Antibody design against a Helicobacter FeoA-like protein

The target is a ferrous iron transporter FeoA-like domain-containing protein from Helicobacter: MKLDTCEYNRSYKVTAINLEDIVAKERLASLGIVIGALITSLQTSAKKATISVQVHQTIIALRSEEARQIEVEPM

The starting antibody Fv, with heavy (HC) and light (LC) chains each numbered sequentially, is: VH: QVQLQESGPGLVKPSETLSLTCTVSGFSDDINVWSWIRQPPGKGLEWIGYIFSSGSSGFHSPLKSRVTISVDTSKNQFSLKLSSVTAADTAVYYCAKVTIEARPSSVAILYFSYWGQGTLVTVSS VL: DIQMTQSPSSLSASVGDRVTITCRASENVNNNLAWYQQKQGKAPKLLLYAADKLEDGVPSRFSGSGSGTDYTLTISSLQPEDFATYFCQHLLRTPWTFGQGTKLEIK

Predicted starting complex, target first:
Amino acid sequence: MKLDTCEYNRSYKVTAINLEDIVAKERLASLGIVIGALITSLQTSAKKATISVQVHQTIIALRSEEARQIEVEPM
Amino acid sequence: QVQLQESGPGLVKPSETLSLTCTVSGFSDDINVWSWIRQPPGKGLEWIGYIFSSGSSGFHSPLKSRVTISVDTSKNQFSLKLSSVTAADTAVYYCAKVTIEARPSSVAILYFSYWGQGTLVTVSS
Amino acid sequence: DIQMTQSPSSLSASVGDRVTITCRASENVNNNLAWYQQKQGKAPKLLLYAADKLEDGVPSRFSGSGSGTDYTLTISSLQPEDFATYFCQHLLRTPWTFGQGTKLEIK
């Protein structure tokens, strides 16, 4: 499933990162968003343009188009 | 203008549960996050925890086993419950709005943009 | 946990003085730092966020600088209403801890 469709307050494991932009992919990796990482979805903005997620103890804001390119599975 | 107001009992007996409510208004942000902070008399600020409108929450580890933070979006309220209180829990309790400034693929910029007036809770028999 | 140490713990100054307060983090907080002012008996008020960004409505005599582990709040010309306690806070990751505070008193 895609990260932008996850339930709130539930842990998911990253199974794929399908971004073609290498700079964006490297930024995600530097934030701890790599295959095998655990992510919790916290909230989506009212217009669903931005998704707040927690990786470890850090809150990260992603664009919805980026989150749609991150595949996850429920833990 | 964002406004926050704490309410609840100012006196709580030892071993009982401290219960506070924060009523919020005037906010327009797409993502709404709230926090509780306390300040023992004459001392510094101690962060307690946060909650998103979605119900997602996080807490300071030493308090985690005694703290519940909840949100009621239909009433524009969020609450704090702290169980098994002692004299060490005597403090001014503040509620605050956490502003998140999102940047693509970056750590979010966070800050406590608006604070309530604070309410003193005394733990005493 | 990331610990925040402020220096000095207190200082005395006169109206018109330039005042500098420092905040040191136990590890790199990458500019995820806010400064607050608290007057006696009042709630804290946000002054700066992201290390150097001034909150709307805060006088321009307040400024922030620093990077990594070392951050500074500067008041360029102290006014009577600036006597207060000042707190830094990191917000890189939970827990979002505060410094112990710096009390600024009238000399």

Every structure and binding outcome described here is a computational prediction, not a measurement.

1. HC Ala102Arg/Ser106Ala changes two CDR-H3 residues of the starting template. Ala102 grazes target Thr50 and Ala61, and Ser106 grazes target Leu31, Ile60 and Ala61. Should the variant be considered a predicted downgrade? No, an upgrade, and it becomes the template. HC Arg102 packs on target Ala61 and Arg63 despite the like charge, and HC Ala106 forms a backbone hydrogen bond with Ala61, though HC Ser105 loses its bond to target Glu66. A closer fit along this target strand may explain the gain, but neither swap can be credited alone.

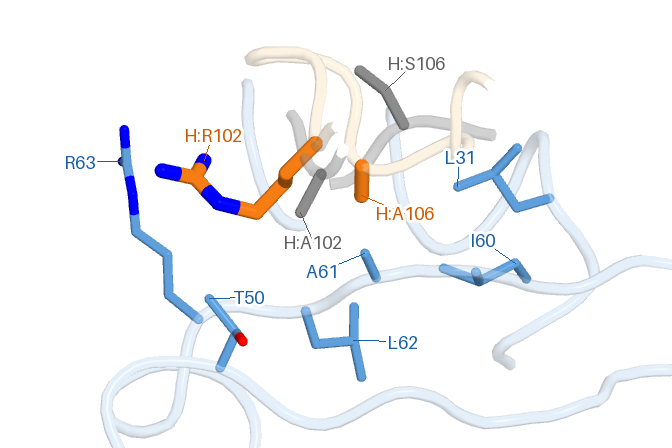
HC Ala102Arg/Ser106Ala near target Ala61 and Arg63, with old side chains gray, new ones orange and target residues blue. Here and below, any dashes link polar atoms that lie close in one sampled model; some don't hold up in repeat predictions, and the text doesn't count them.

2. HC Ser57Thr alters a CDR-H2 residue that only brushes target Asn9. Does it help or harm predicted binding? Neither, really, and the template stands. Threonine makes the same faint contact, so its extra methyl group probably has little to press against.

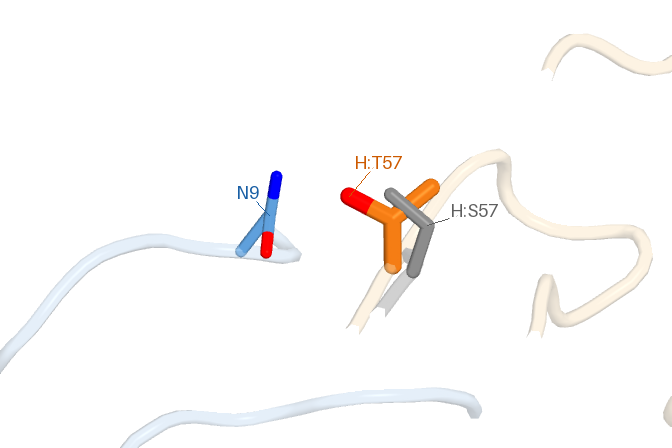
HC Ser57Thr beside target Asn9.

3. HC Ala106Gly removes the methyl group from the residue whose backbone bonds to target Ala61. What is the predicted verdict: a help, a hindrance or neither? A help, and the swap is kept. The backbone bond survives, while HC Val107 stops packing on target Leu31. The contacts do not explain the gain, though glycine may let the loop bend more comfortably.

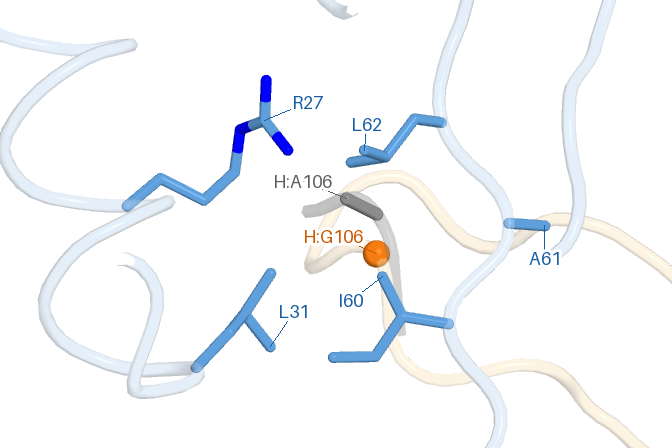
HC Ala106Gly with target Leu31, Ile60 and Ala61.

4. HC Ser56His replaces a CDR-H2 serine that packs on target Asn9 and Leu42 and hydrogen-bonds to the Leu42 backbone. Is this a predicted downgrade from the template? Yes, a downgrade, so it is dropped. Histidine bonds to target Asn9 and Gln54, but the Leu42 bond goes, and HC Tyr50 and Phe52 lose their packing on target Ile59 and Ser52, respectively. The larger ring may push its neighbors out of place.

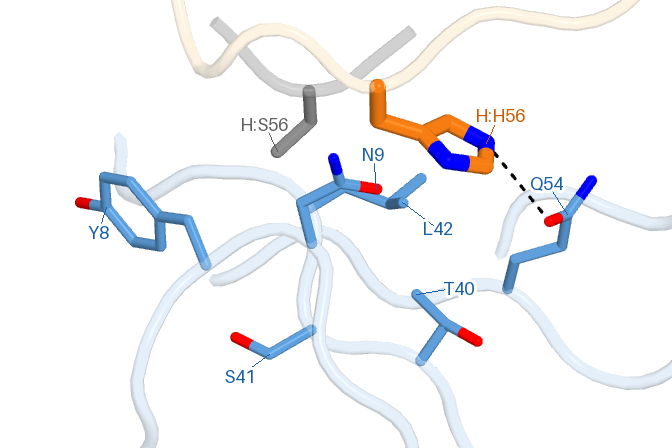
HC Ser56His among target Asn9, Leu42 and Gln54.

5. HC Phe52Ala removes a CDR-H2 ring that rests on target Leu42, Gln43, Ser52 and Ile59. Is that expected to help or harm binding? It harms it greatly, and the template keeps phenylalanine. The variant has no reliably predicted position on the target. The ring probably anchors the antibody on a partly hydrophobic patch that alanine is too small to cover.

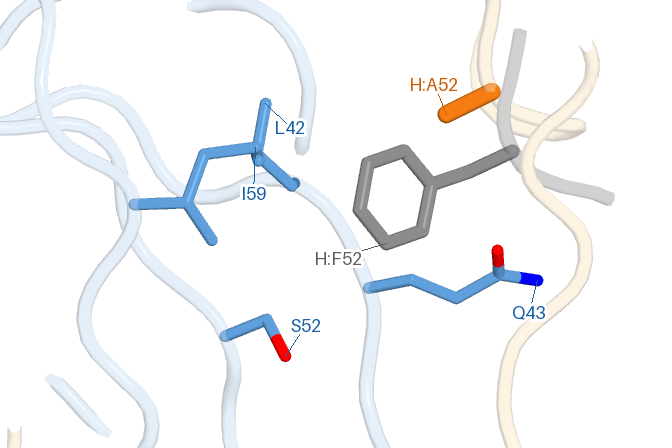
HC Phe52Ala with target Leu42, Gln43, Ser52 and Ile59.

6. HC Ile100Leu reshapes a CDR-H3 side chain that lightly touches target Ser52 and Ile59. Is it a help, a hindrance or neither for modelled binding? A help, and it joins the template. Leucine keeps both light contacts and also brushes target Ala61. Moving the branch point away from the backbone may ease the fit, but the contacts change too little to say.

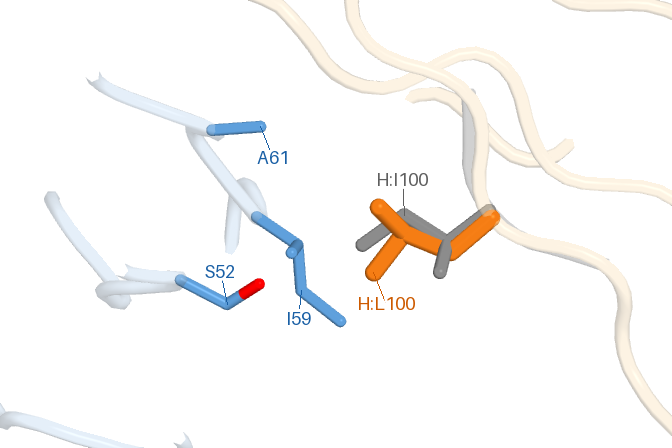
HC Ile100Leu near target Ser52, Ile59 and Ala61.

7. HC Ser56Ala takes the hydroxyl from the serine that packs on target Asn9 and Leu42 and bonds to the Leu42 backbone. Does the prediction make this a downgrade? No, essentially a lateral move, and the template is unchanged. Alanine keeps the packing without the bond. Taken with the histidine result, this suggests that small size matters more here than hydrogen bonding.

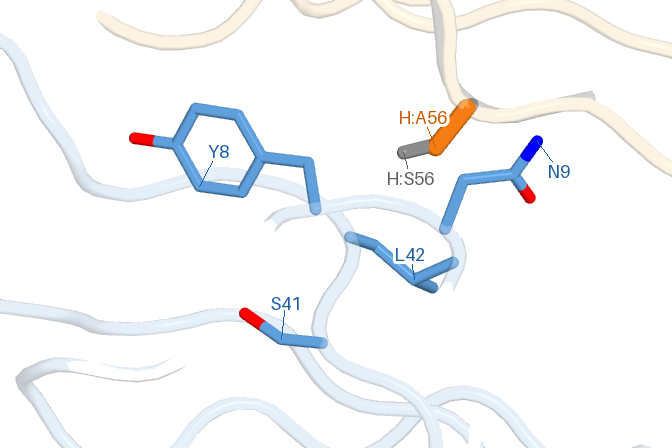
HC Ser56Ala beside target Asn9 and Leu42.

8. HC Ser56Ala/Gly58Asp/Val107Leu combines that swap with two others. Gly58 in CDR-H2 has no stable target contact, and Val107 in CDR-H3 skims target Leu31, Thr58, Ile59 and Ile60. Does the combination help or harm predicted binding? It helps, and all three swaps are carried forward. HC Asp58 hydrogen-bonds to target Gln54 and the LC Thr94 backbone gains a bond to target Gln57, while HC Asp30 loses one to target Ser45. HC Leu107 skims the same residues as valine. A carboxylate suits the Gln54 amide and may contribute, but no variant isolates it.

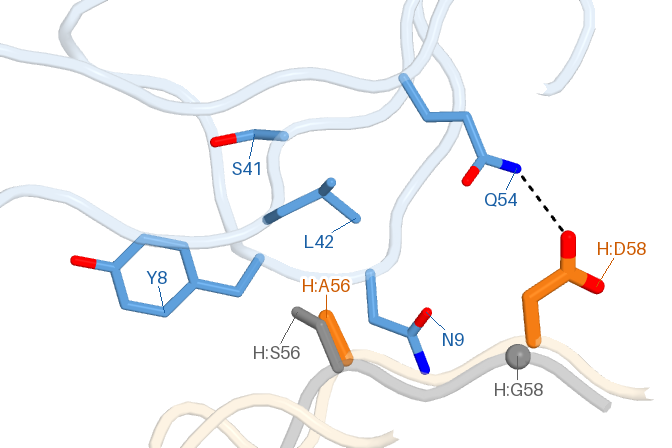
HC Ser56Ala/Gly58Asp with target Asn9, Leu42 and Gln54.

9. HC Ser57Asp puts a negative charge on the residue that brushes target Asn9. What is the verdict on predicted binding: help, hindrance or neither? Neither, really, so serine stays. Aspartate hardly touches Asn9 either, which suggests a position too peripheral for the charge to matter.

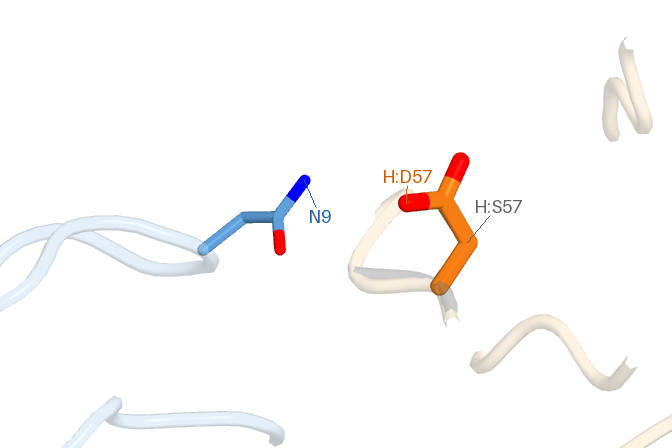
HC Ser57Asp beside target Asn9.

10. HC Ser54Arg enlarges a CDR-H2 serine that packs on target Tyr8, hydrogen-bonds to the target Leu42 backbone and uses its own backbone to bond to target Gln43. Should we expect a downgrade? Yes, a predicted downgrade, and it is set aside. Arginine packs on Tyr8 and Gln43 and keeps the Gln43 bond, but loses the one to Leu42. A short hydroxyl side chain probably reaches that backbone in a way a long one cannot.

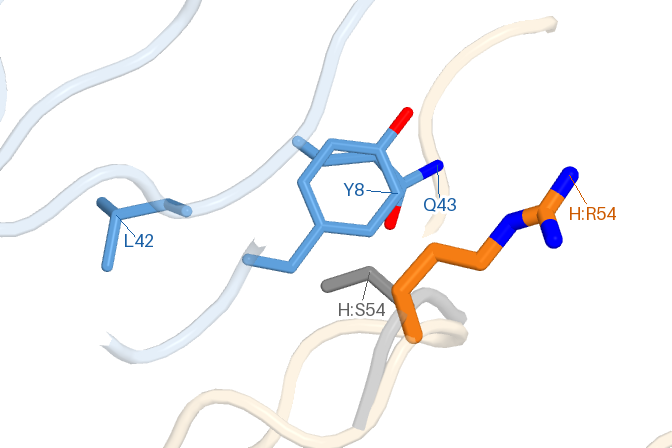
HC Ser54Arg with target Tyr8, Leu42 and Gln43.

11. HC Ile31Tyr replaces a CDR-H1 residue lying against target Gln43 and Ser45. Does it help or harm binding in the model? Neither, really, and isoleucine remains. Tyrosine gives up Gln43, keeps Ser45 and hydrogen-bonds to target Thr50, while HC Asp30 adds bonds to the backbone of target Ala46 and Lys47. The gains and the loss may simply balance.

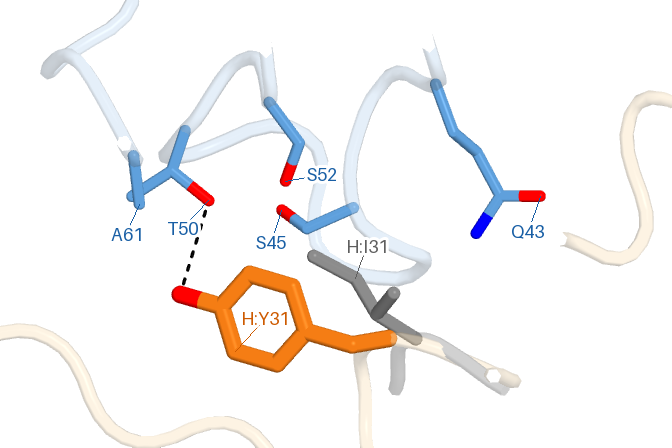
HC Ile31Tyr near target Gln43, Ser45 and Thr50.

12. HC Ser57Leu/Leu110Glu changes the serine brushing target Asn9 and a CDR-H3 leucine packed on target Ile59. Is the pair a predicted help, a hindrance or neither? A major hindrance, and both swaps are discarded. HC Leu57 still only brushes Asn9, and HC Glu110 keeps little contact with Ile59. A new salt bridge from HC Arg102 to target Glu66 does not compensate. Since position 57 tolerates other swaps, a charge beside hydrophobic Ile59 is the likelier cause, though it is not tested alone.

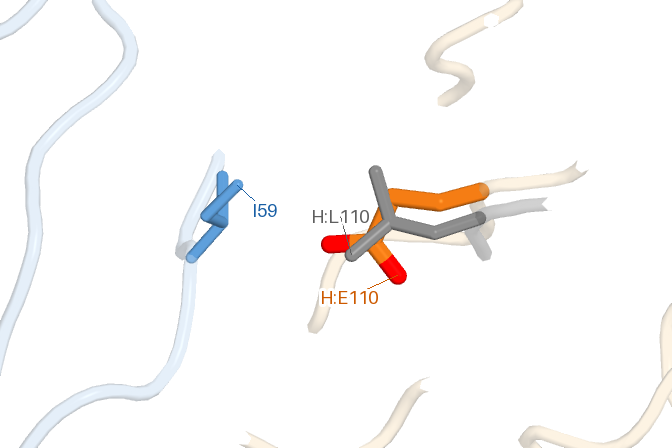
HC Leu110Glu beside target Ile59.

13. LC Arg93Gln removes the charge from a CDR-L3 residue that packs on target Gln57 and Thr58. Is the variant a computed downgrade? No, essentially a lateral move, and the template keeps arginine. Glutamine holds on to Gln57 but not Thr58, so neither that contact nor the positive charge seems essential.

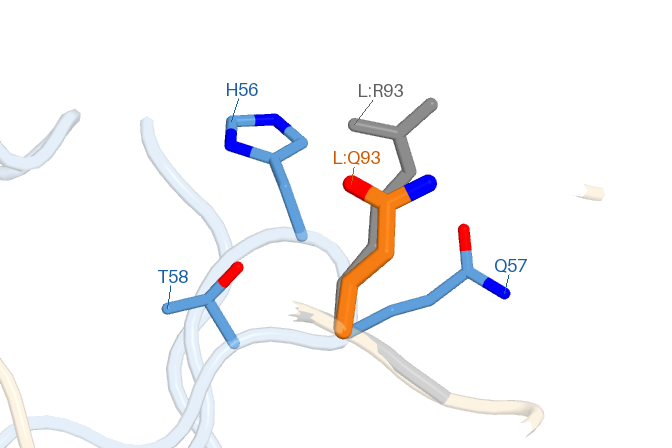
LC Arg93Gln with target His56, Gln57 and Thr58.

14. HC Ser105Thr/Leu107Asn alters both neighbors of HC Gly106. The Ser105 backbone bonds to target Arg27, and Leu107 skims target Leu31, Thr58, Ile59 and Ile60. Does this help or harm predicted binding? It harms it, and neither swap is kept. HC Thr105 packs on Arg27 without the bond, HC Asn107 packs on Thr58, and Gly106 loses its backbone bond to target Ala61. Either the added branch or the polar amide near hydrophobic residues could be unsettling the loop.

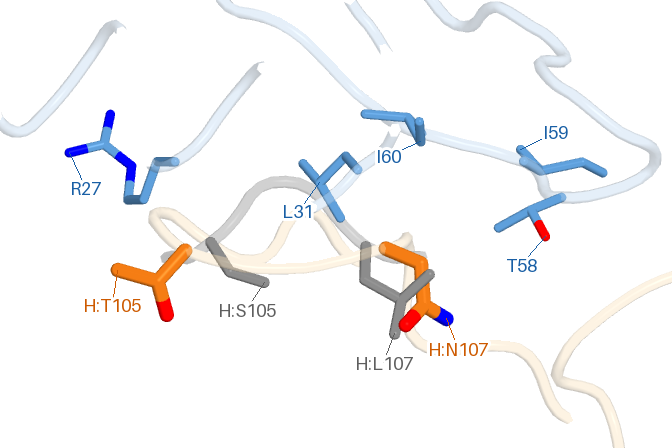
HC Ser105Thr/Leu107Asn near target Arg27, Leu31, Thr58 and Ile60.

15. HC Ser54Thr/Thr99Ile/Arg102Glu spans two loops. Ser54 contacts target Tyr8, Leu42 and Gln43, and Thr99 has no lasting target contact. Arg102 packs on target Ala61 and Arg63 and bonds to the Ala61 backbone, close to the like charges of target Arg27 and Arg63. What is the predicted verdict: help, hindrance or neither? A hindrance, so the template stands. HC Thr54 keeps the Leu42 bond but loses the Gln43 bond, HC Ile99 stays clear of the target, and HC Glu102 merely grazes target Ser45 and Thr50. Arginine's reach may be worth more than an opposite charge, although the three swaps cannot be separated.

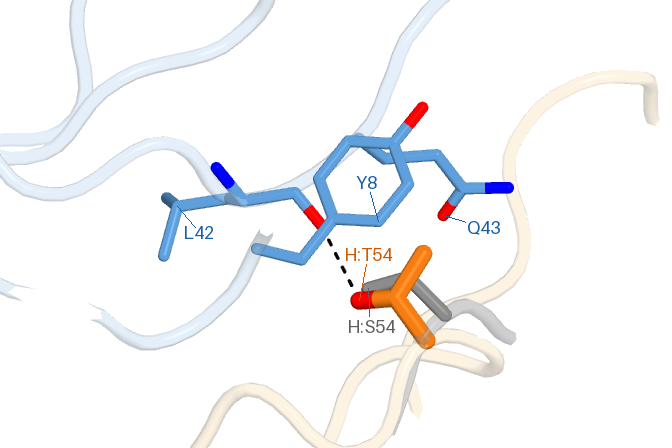
HC Ser54Thr with target Tyr8, Leu42 and Gln43.

16. HC Leu110Ile exchanges the leucine on target Ile59 for its isomer. Should this count as a predicted downgrade? No, essentially a lateral move, and leucine stays. Isoleucine also packs on Ile59, suggesting that hydrophobic character matters more here than exact shape.

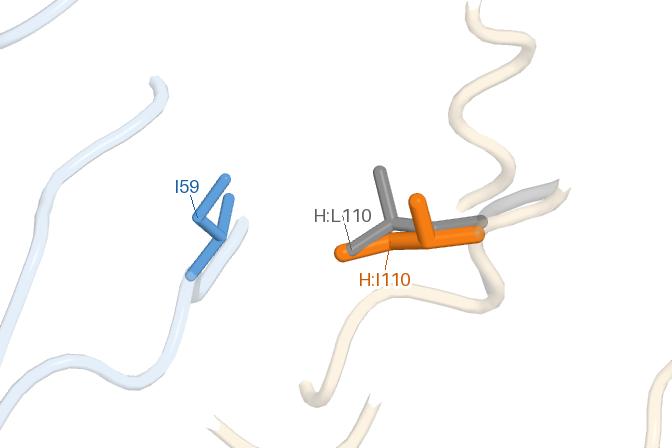
HC Leu110Ile beside target Ile59.

17. HC Tyr50Ser shortens a CDR-H2 residue that hydrogen-bonds to target Gln54 and packs on target Ile59. Does it help or harm modelled binding? It harms it severely, and tyrosine is retained. Serine makes no stable target contact, even though HC Arg102 gains a salt bridge with target Glu66. The tyrosine ring apparently both covers Ile59 and carries the hydroxyl far enough to reach Gln54.

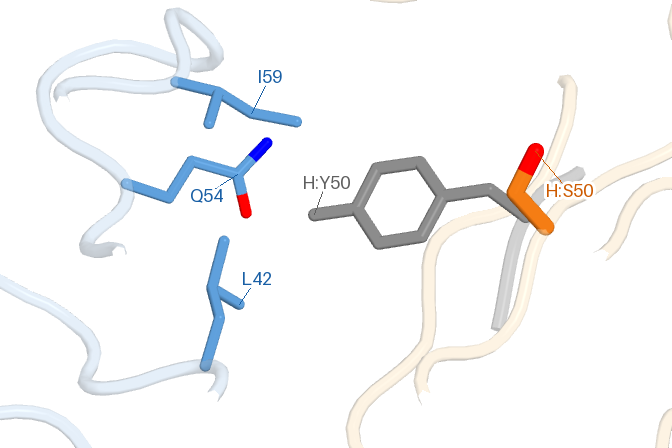
HC Tyr50Ser with target Leu42, Gln54 and Ile59.

18. HC Tyr50Lys/Gly55Leu/Leu100Trp replaces the tyrosine on target Gln54 and Ile59, a CDR-H2 glycine brushing target Asn9, and the leucine lightly touching target Ser52, Ile59 and Ala61. Are these swaps a predicted help, a hindrance or neither? A major hindrance, and none is kept. The prediction settles on no dependable complex, so there are no new contacts to read. Losing the tyrosine could be enough, given the serine result, but the two bulkier residues may also crowd the interface.

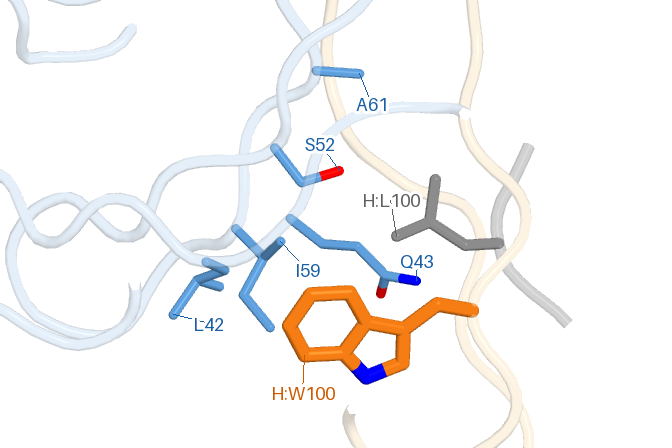
HC Leu100Trp near target Ser52, Ile59 and Ala61.

The best design overall is the template from trial 8, carrying HC Ser56Ala/Gly58Asp/Ile100Leu/Ala102Arg/Ser106Gly/Val107Leu and an unchanged LC. It has a confidently modelled interface and is predicted to bind far better than the starting antibody.

Its sequence is: VH: QVQLQESGPGLVKPSETLSLTCTVSGFSDDINVWSWIRQPPGKGLEWIGYIFSSGASDFHSPLKSRVTISVDTSKNQFSLKLSSVTAADTAVYYCAKVTLERRPSGLAILYFSYWGQGTLVTVSS VL: DIQMTQSPSSLSASVGDRVTITCRASENVNNNLAWYQQKQGKAPKLLLYAADKLEDGVPSRFSGSGSGTDYTLTISSLQPEDFATYFCQHLLRTPWTFGQGTKLEIK

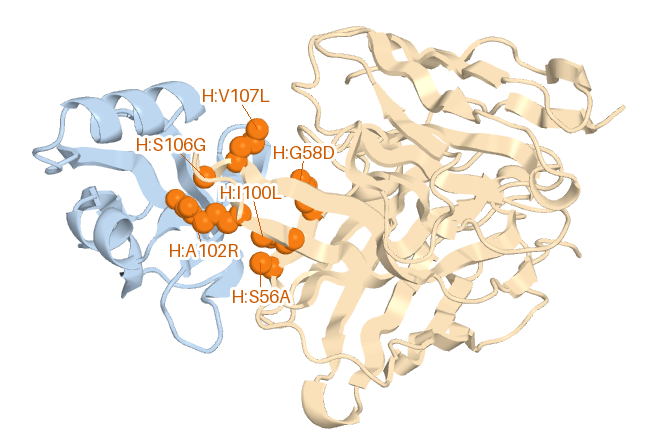
The final complex, with the target pale blue, the binder pale orange and side chains that differ from the start as orange spheres.

The predictions favor a binder that surrounds target Ile59 with aromatic and aliphatic side chains. HC Phe52 covers it along with target Leu42, HC Tyr50 packs on it while bonding to target Gln54, and HC Ala108, HC Leu110 and LC Trp96 complete the cluster. Leucine or isoleucine suits HC 110, and leucine is preferred to isoleucine at HC 100.

They also favor backbone pairing along the same target strand: LC Thr94 with Gln57, HC Ala108 with Ile59 and HC Gly106 with Ala61. Around this core, the best design has serine at HC 54, a small residue at HC 56, aspartate at HC 58 and arginine at HC 102, though the last two are tested only in combinations. HC 31 and LC 93 tolerate the swaps tried, and HC 57 accepts threonine or aspartate.

The predictions argue against shrinking HC Tyr50 or Phe52, placing bulky residues at HC 54 or 56 and, less certainly, putting a charge beside target Ile59 or disturbing the loop around HC Gly106. Extra polar contacts do not appear to make up for a weakened hydrophobic core.